User: The target is a cysteine-rich CPCC domain-containing protein from Streptomyces.

Target sequence: MTFMAVRGSAEDGPYRCPCCGFVTLSERGAFEICNVCFWEDDGQDEHDASDVHGGPNHDLSLRQARQNFESIGACSEYCAQFVRDPLPEEHPDRSERYGTGTLYSWP

Starting nanobody, numbered sequentially along its chain: QLQLVESGGGLVQAGGSLRLSCTASGSMFDAGWFRQGPGKEREFVAYIYWFDDATYYADSVKGRFTISRDNAKNTLYLQMNSLKSEDTAVYYCAALQETEDGWERVWGKGTRVTVSS

Here is the predicted structure of the unmutated complex.
């Protein structure tokens, strides 16, 4: 089964982090780090939120990272020491949605 | 800004080995290697965490590649053994750097590895 990742370019951004929802990403699927929750964006989103893809996020699925953020304010306990409050410009418009990039097959 | 310079790429026959180095202009935090093959997107290869030196590998390279670092030299390494044609890519070093407003991932310019059959 092909691994699918959400991708998006900086020209179409900025993007909401799929974990915390704050507008912290300049691209989707480029391993950029969200400073509010410390999720490292490998392109996971709604379609594969339960999957563990590995890499910089270790054994975290996006779903688990979201639950951690709601509980402790970071995607994991390790990351909690590095996060910060969102900047004013990082607050999303209430009408915006997660996953604004385009699906892309990952080899 | 932190600067990362990769070296050690080149042409190697399948089954061979190469060792990549990434020299940083200052301290690196969590760091790793990524690669981009012809016509492909950039993918994760190997990663090492600063606090506990835990290492992680993409399934495609487990058992063949080893990441390590020398903090005194601000240098990250990737030992690549049993190379396959599928390992042909530009290899990028990346590391987290603390900034005024948080953390950012800094990327090197890459070093090309070509594995011939």
């Amino acid at each position: 089964m092909t691994f699918m990742a959400v991708r998006g370019s900086a020209e179409d951004g900025p993007y909401r982090c799929p974990c915390c929802g704050f507008v912290t990403l300049s691209e989707r699927g480029a391993f950029e780090i969200c400073n509010v929750c410390f999720w490292e964006d490998d392109g996971q989103d709604e379609h594969d939120a339960s999957d563990v893809h590995g890499g910089p996020n270790h054994d975290l699925s996006l779903r688990q990272a979201r639950q951690n953020f709601e509980s402790i304010g970071a995607c994991s306990e390790y990351c909690a020491q590095f996060v910060r409050d969102p900047l004013p410009e990082e607050h999303p418009d209430r009408s915006e949605r997660y996953g604004t990039g385009t699906l892309y097959s990952w080899p | 800004q932190l600067q990362l310079v990769e070296s050690g790429g080149g042409l190697v026959q399948a089954g061979g080995s190469l060792r990549l180095s990434c020299t940083a202009s200052g301290s690196m935090f969590d760091a790793g290697w990524f690669r981009q093959g012809p016509g492909k997107e950039r993918e994760f290869v190997a990663y090492i965490y600063w606090f506990d030196d835990a290492t992680y590998y993409a399934d495609s390279v487990k058992g063949r590649f080893t990441i390590s670092r020398d903090n005194a030299k601000n240098t990250l390494y990737l030992q690549m053994n049993s190379l396959k044609s599928e390992d042909t890519a530009v290899y990028y070093c990346a590391a987290l750097q603390e900034t005024e407003d948080g953390w950012e991932r800094v990327w090197g310019k890459g070093t090309r590895v070509t594995v011939s059959s």

All structures and outcomes here come from computation rather than measurement.

Can you tell me whether R105→I makes this nanobody a weaker binder?

Reply: Yes, it is predicted to be weaker. The binder's R105 forms a salt bridge with target E40 and a hydrogen bond to the backbone of target F31. Isoleucine can make neither, and its nonpolar contact with target I33 apparently does not compensate. The starting design remains the incumbent.

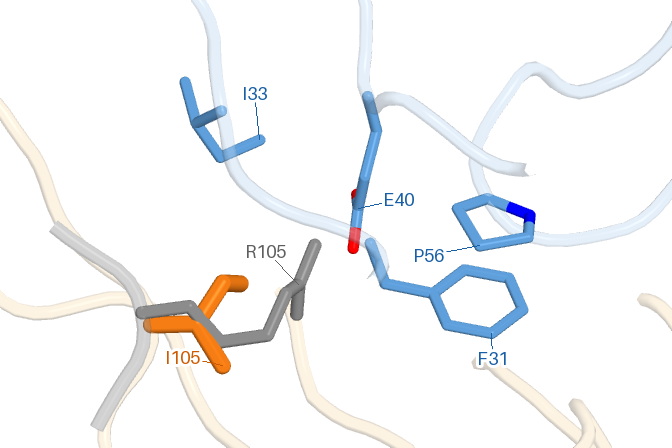
R105→I beside target F31, I33, E40 and P56, with the old side chain gray, the new one orange and target residues blue. Each close-up shows one of several predicted models, with close polar atoms joined by dashes; the text goes by what most predictions agree on, which may be fewer bonds.

User: Is F51→Y expected to increase affinity?

Reply: No, little change is expected. Either ring rests against target Y78, and the added hydroxyl finds no partner on the target. The incumbent keeps F51.

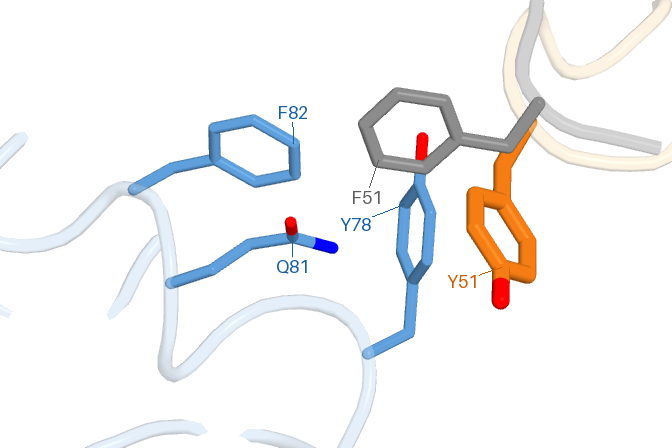
F51→Y with target Y78, Q81 and F82.

User: Is F51→I likely to be harmful to binding?

Reply: No, it is predicted to be about neutral. Isoleucine meets target Y78 as phenylalanine does, which suggests that this contact does not require an aromatic ring. The incumbent is unchanged.

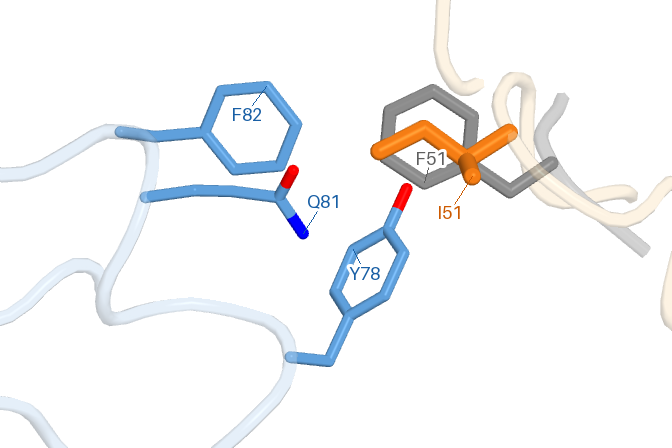
F51→I with target Y78, Q81 and F82.

User: I only have budget for mutants that improve binding. Does L96→R + D101→T qualify?

Reply: It qualifies; predicted binding goes up. R96 keeps leucine's contacts with target I33 and F38, and adds a salt bridge to target E40 and a hydrogen bond to the backbone of target P56. Arginine plausibly suits this spot because its hydrocarbon stem can lie along nonpolar residues while its charged tip reaches an acid.

Binder position 101 bonds to target R84 through its own backbone, whichever side chain it carries. Elsewhere, binder Y49 gains a bond to the backbone of target G55, and binder W103 reaches target I33. The contacts point toward R96, but the replacements arrive together, so neither can take sole credit. Both enter the new incumbent.

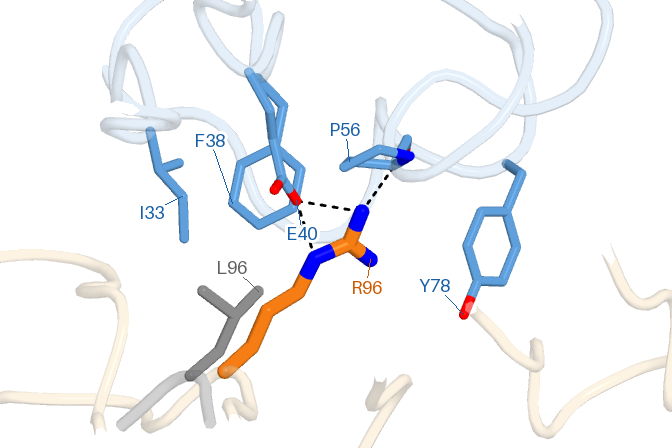
L96→R with target I33, F38, E40, P56 and Y78.

User: Good or bad for binding: Y49→F?

Reply: Good, according to the prediction. Binder Y49 hydrogen-bonds to the target backbone at G55, P56 and H58. Phenylalanine gives up those bonds but lies against all three residues. Nearby, binder D52 gains a hydrogen bond to target H58, binder A54 touches that histidine, and binder Y56 bonds to the backbone of target D59. Removing the hydroxyl may let this part of the binder settle better against the target loop. F49 is carried forward.

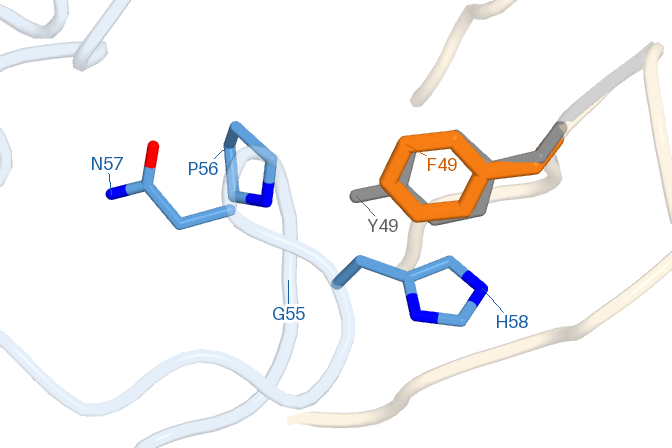
Y49→F with target G55, P56, N57 and H58.

User: I wonder whether R96→M makes the incumbent a weaker binder.

Reply: Yes, weaker in the prediction. Methionine preserves the contacts with target I33 and F38 and also reaches F82, but loses the salt bridge to target E40. Binder D30 now sits close to that same acid, so arginine may be useful partly for offsetting two negative charges. Binder F49 also loses target G55, and binder F51 and D52 lose target H58. R96 stays.

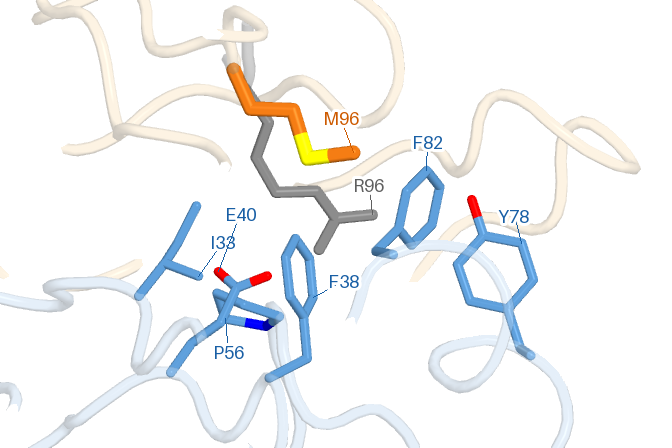
R96→M with target I33, F38, E40, P56, Y78 and F82.

User: Is F51→L expected to increase affinity?

Reply: Yes, an increase is expected. Binder F51 touches target H58 and Y78, whereas leucine nestles against Y78 and F82 on a target helix. The backbones of binder W50 and L51 both hydrogen-bond to target Y78, and binder F49 reaches it too. Meanwhile, binder D52 loses its bond to target H58, and binder F44 trades target F31 and P56 for G54.

Tyrosine and isoleucine make little difference here, so leucine's particular shape may be what lets the backbone approach, although those mutants come from an earlier incumbent. L51 is carried forward.

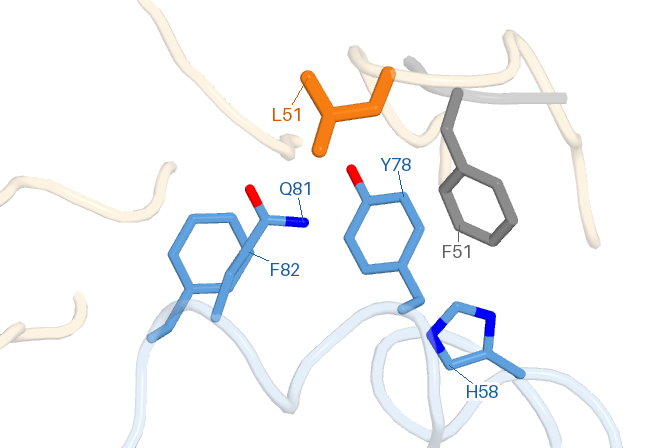
F51→L with target H58, Y78, Q81 and F82.

User: Is R96→K + E104→I likely to be harmful?

Reply: Yes, it is predicted to harm binding. Lysine retains the salt bridge to target E40 and the contact with I33, but lacks arginine's contact with target F38 and its bond to the P56 backbone. Binder position 104 only grazes target I33 in either form. Binder R105 gains a bond to the backbone of target F31, while binder F29 and F44 lose target F82 and G54, respectively. This hints that charge alone is insufficient at position 96, though the pair does not separate the two effects. The incumbent stands.

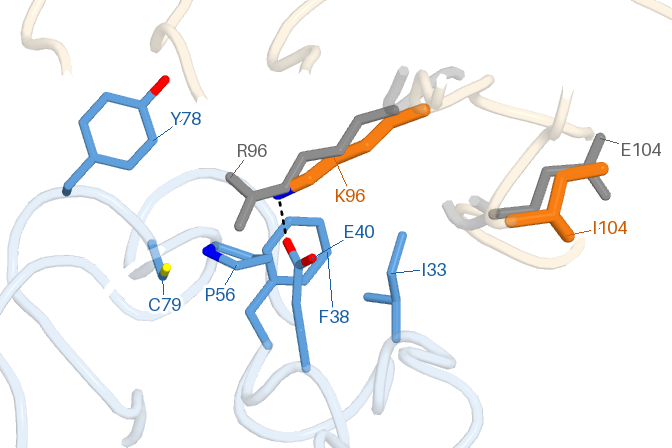
R96→K + E104→I with target I33, F38, E40, P56, Y78 and C79.

User: Does Y47→P earn a place in a budget reserved for improvements?

Reply: It doesn't; predicted binding falls sharply. Binder Y47 covers target G55 and P56, while proline reaches only G55. Binder L51, D52 and Y56 also lose their respective contacts with target F82, Y78 and D59. A broad ring is a natural partner for a glycine-proline stretch, and proline may additionally distort the binder's backbone. Y47 stays.

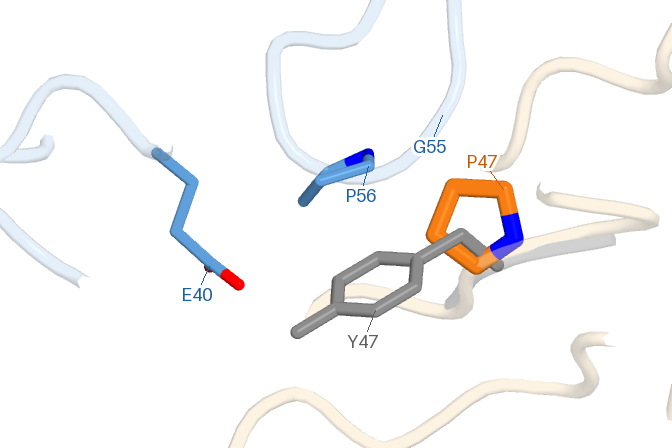
Y47→P with target E40, G55 and P56.

User: Good or bad for binding: W103→L?

Reply: Very bad, as modelled. Binder W103 lies against target F38 and F82, and its backbone hydrogen-bonds to target N35. Leucine still touches both rings, but the bond disappears and the binder shifts on the target. Binder D30 loses its hold on target Y78, and binder F29 moves from target F82 to Y78. New contacts from binder F44 to target F31 and binder D52 to target H58 do not rescue it. Tryptophan's bulk may help fix the binder's orientation, and the incumbent keeps it.

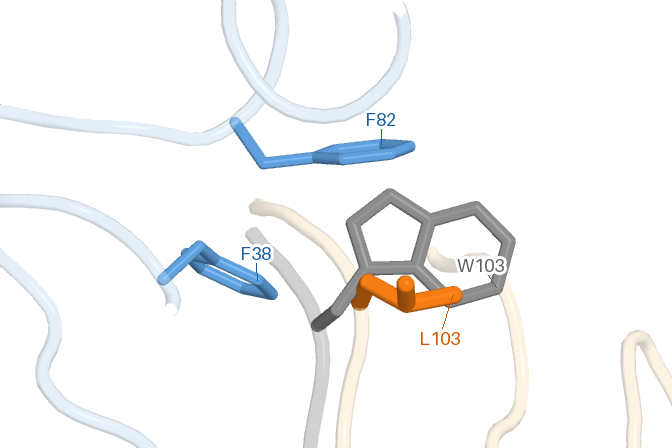
W103→L with target F38 and F82, the old binder laid onto the new pose.

User: Might you tell me whether Y47→V + E104→K weakens binding?

Reply: Yes, the computed binding is far weaker. Valine only brushes target G55, where tyrosine covers both G55 and P56. Binder F44 moves from target G54 to P56, and the backbone bonds from binder W50 and L51 to target Y78 vanish. Position 104 stays at the fringe of target I33. The missing ring seems the likelier cause, but the charge reversal could contribute. Neither replacement is kept.

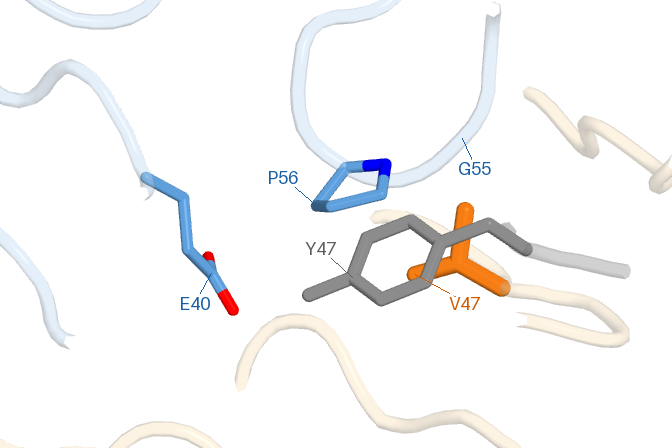
Y47→V with target E40, G55 and P56.

User: Is D52→I expected to increase affinity?

Reply: No, a decrease is expected. Aspartate and isoleucine both touch target Y78, and nothing else changes among the contacts, so they do not explain the loss. The incumbent retains D52.

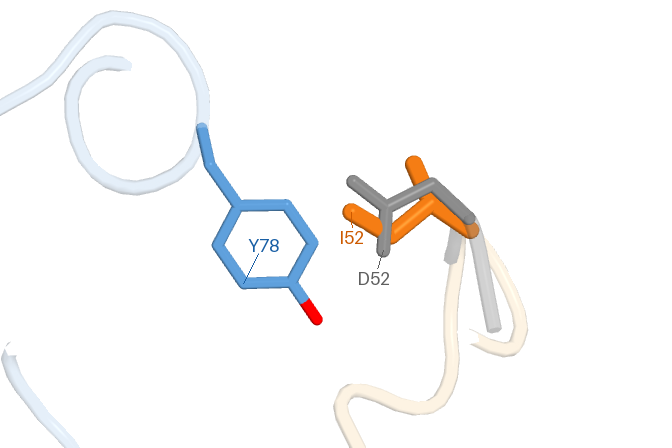
D52→I with target Y78.

User: Is E104→I on its own likely to be harmful?

Reply: No, the prediction is roughly neutral. Either side chain merely skims target I33, and a new contact between binder W103 and that residue brings no clear benefit. This suggests that the lysine is mainly responsible for the loss with R96→K + E104→I. The incumbent keeps E104.

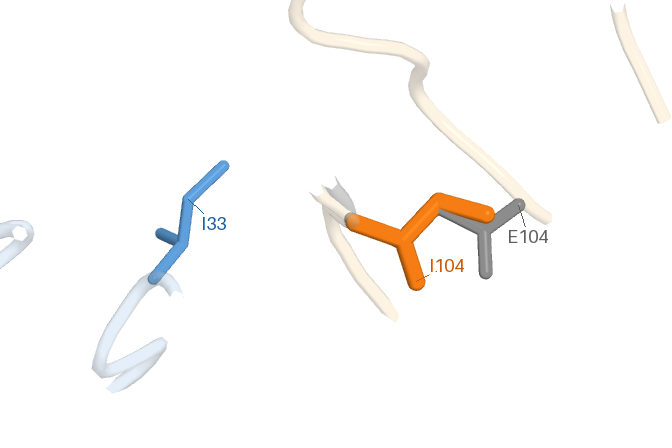
E104→I with target I33.

User: If I can only pay for better binding, does R105→K qualify?

Reply: It doesn't; predicted binding is flat. Lysine preserves the salt bridge to target E40 and leans on target F31 and E40 in place of I33. Binder F44 gains target F31 and P56, and binder D52 bonds to target H58, without a net gain. Set beside the loss with isoleucine in the starting design, this suggests that positive charge matters more than exact shape at position 105. R105 stays.

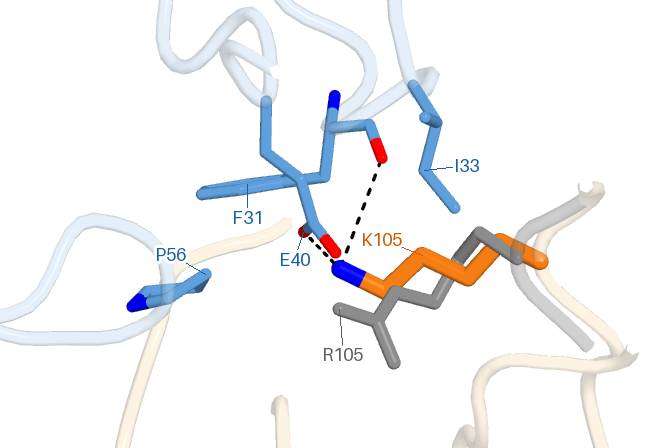
R105→K with target F31, I33, E40 and P56.

User: Good or bad for binding: Y47→I + F49→T?

Reply: Bad, by a large predicted margin. Isoleucine keeps tyrosine's contact with target P56 but loses G55. Threonine scarcely reaches target H58, whereas phenylalanine spans target P56, H58 and Y78. Binder F44 picks up target P56, but binder W50 and L51 lose their backbone bonds to target Y78, and binder E41 parts from target W106. Shrinking both rings probably leaves this surface poorly filled, though the share of each is unknown. The incumbent stands.

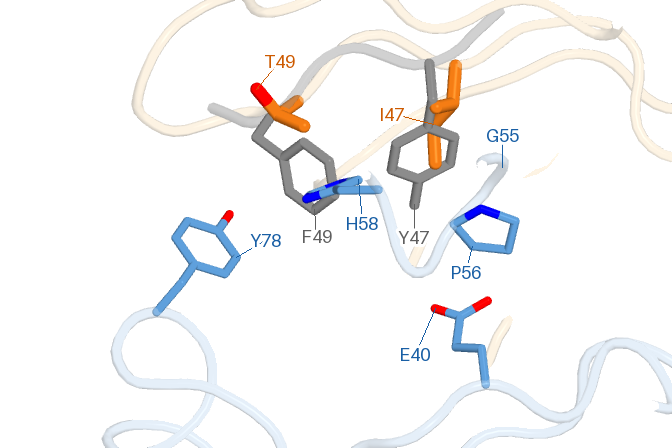
Y47→I + F49→T with target E40, G55, P56, H58 and Y78.

User: Would D30→L + Y47→I make it a weaker binder?

Reply: Yes, it is predicted to be much weaker. Binder D30 touches and hydrogen-bonds to target Y78; leucine does neither and has only a glancing contact with target E40. I47 reaches both target G55 and P56 this time, as tyrosine does. Binder F34 loses target P56, binder F49 loses target Y78, and binder F44 exchanges target G54 for F31 and P56. Either the lost polar bond or the smaller side chain at 47 could be responsible, and neither replacement is kept.

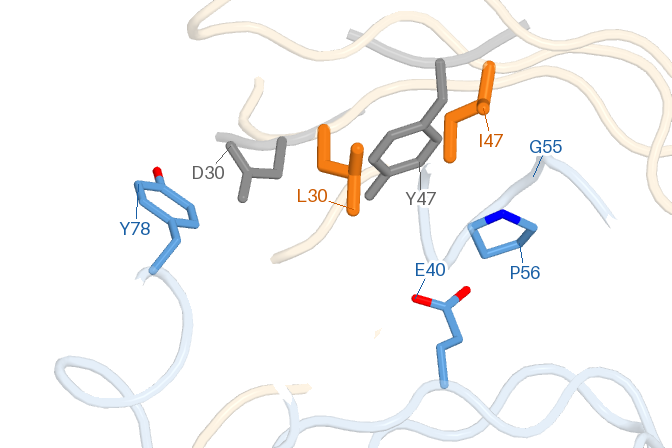
D30→L + Y47→I with target E40, G55, P56 and Y78.

User: Which design comes out best overall?

Reply: The incumbent carrying Y49→F + F51→L + L96→R + D101→T. It is predicted to bind far better than the starting nanobody, and its interface is modelled with confidence.

Final sequence: QLQLVESGGGLVQAGGSLRLSCTASGSMFDAGWFRQGPGKEREFVAYIFWLDDATYYADSVKGRFTISRDNAKNTLYLQMNSLKSEDTAVYYCAARQETETGWERVWGKGTRVTVSS

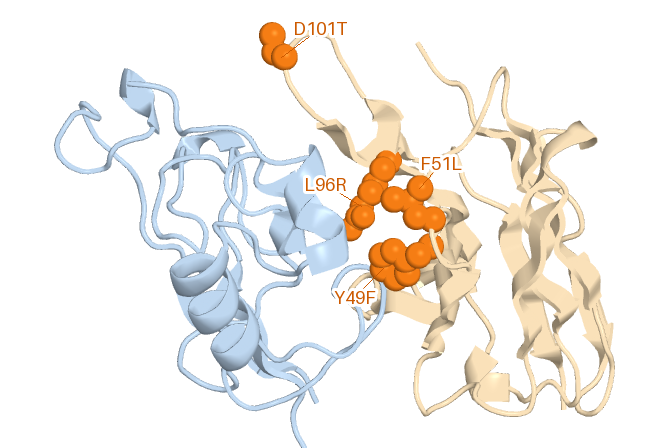
The whole final complex, with the target pale blue, the binder pale orange and the side chains that differ from the start as orange spheres.

User: What does this target want from a binder?

Reply: The predictions favor aromatic cover for the target loop around G55, P56 and H58, supplied by binder Y47 and F49, with phenylalanine preferred to tyrosine at 49. At the target helix, they favor leucine at binder position 51 against Y78 and F82, accompanied by hydrogen bonds to Y78 from binder D30 and the backbone at 50 and 51. The large ring system of binder W103 spans target F38 and F82.

They also favor two positive charges near target E40. Binder position 96 does best with arginine, which combines a salt bridge with nonpolar contact, while 105 accepts arginine or lysine. Binder position 104 is peripheral and tolerates isoleucine.

The predictions argue against removing either positive charge, shrinking W103 to leucine, or putting isoleucine at 52. Every mutant that replaces Y47 fares far worse, although only proline is tried alone. Threonine at 49, leucine at 30 and lysine at 104 appear only alongside a replacement at 47, so their individual costs remain uncertain.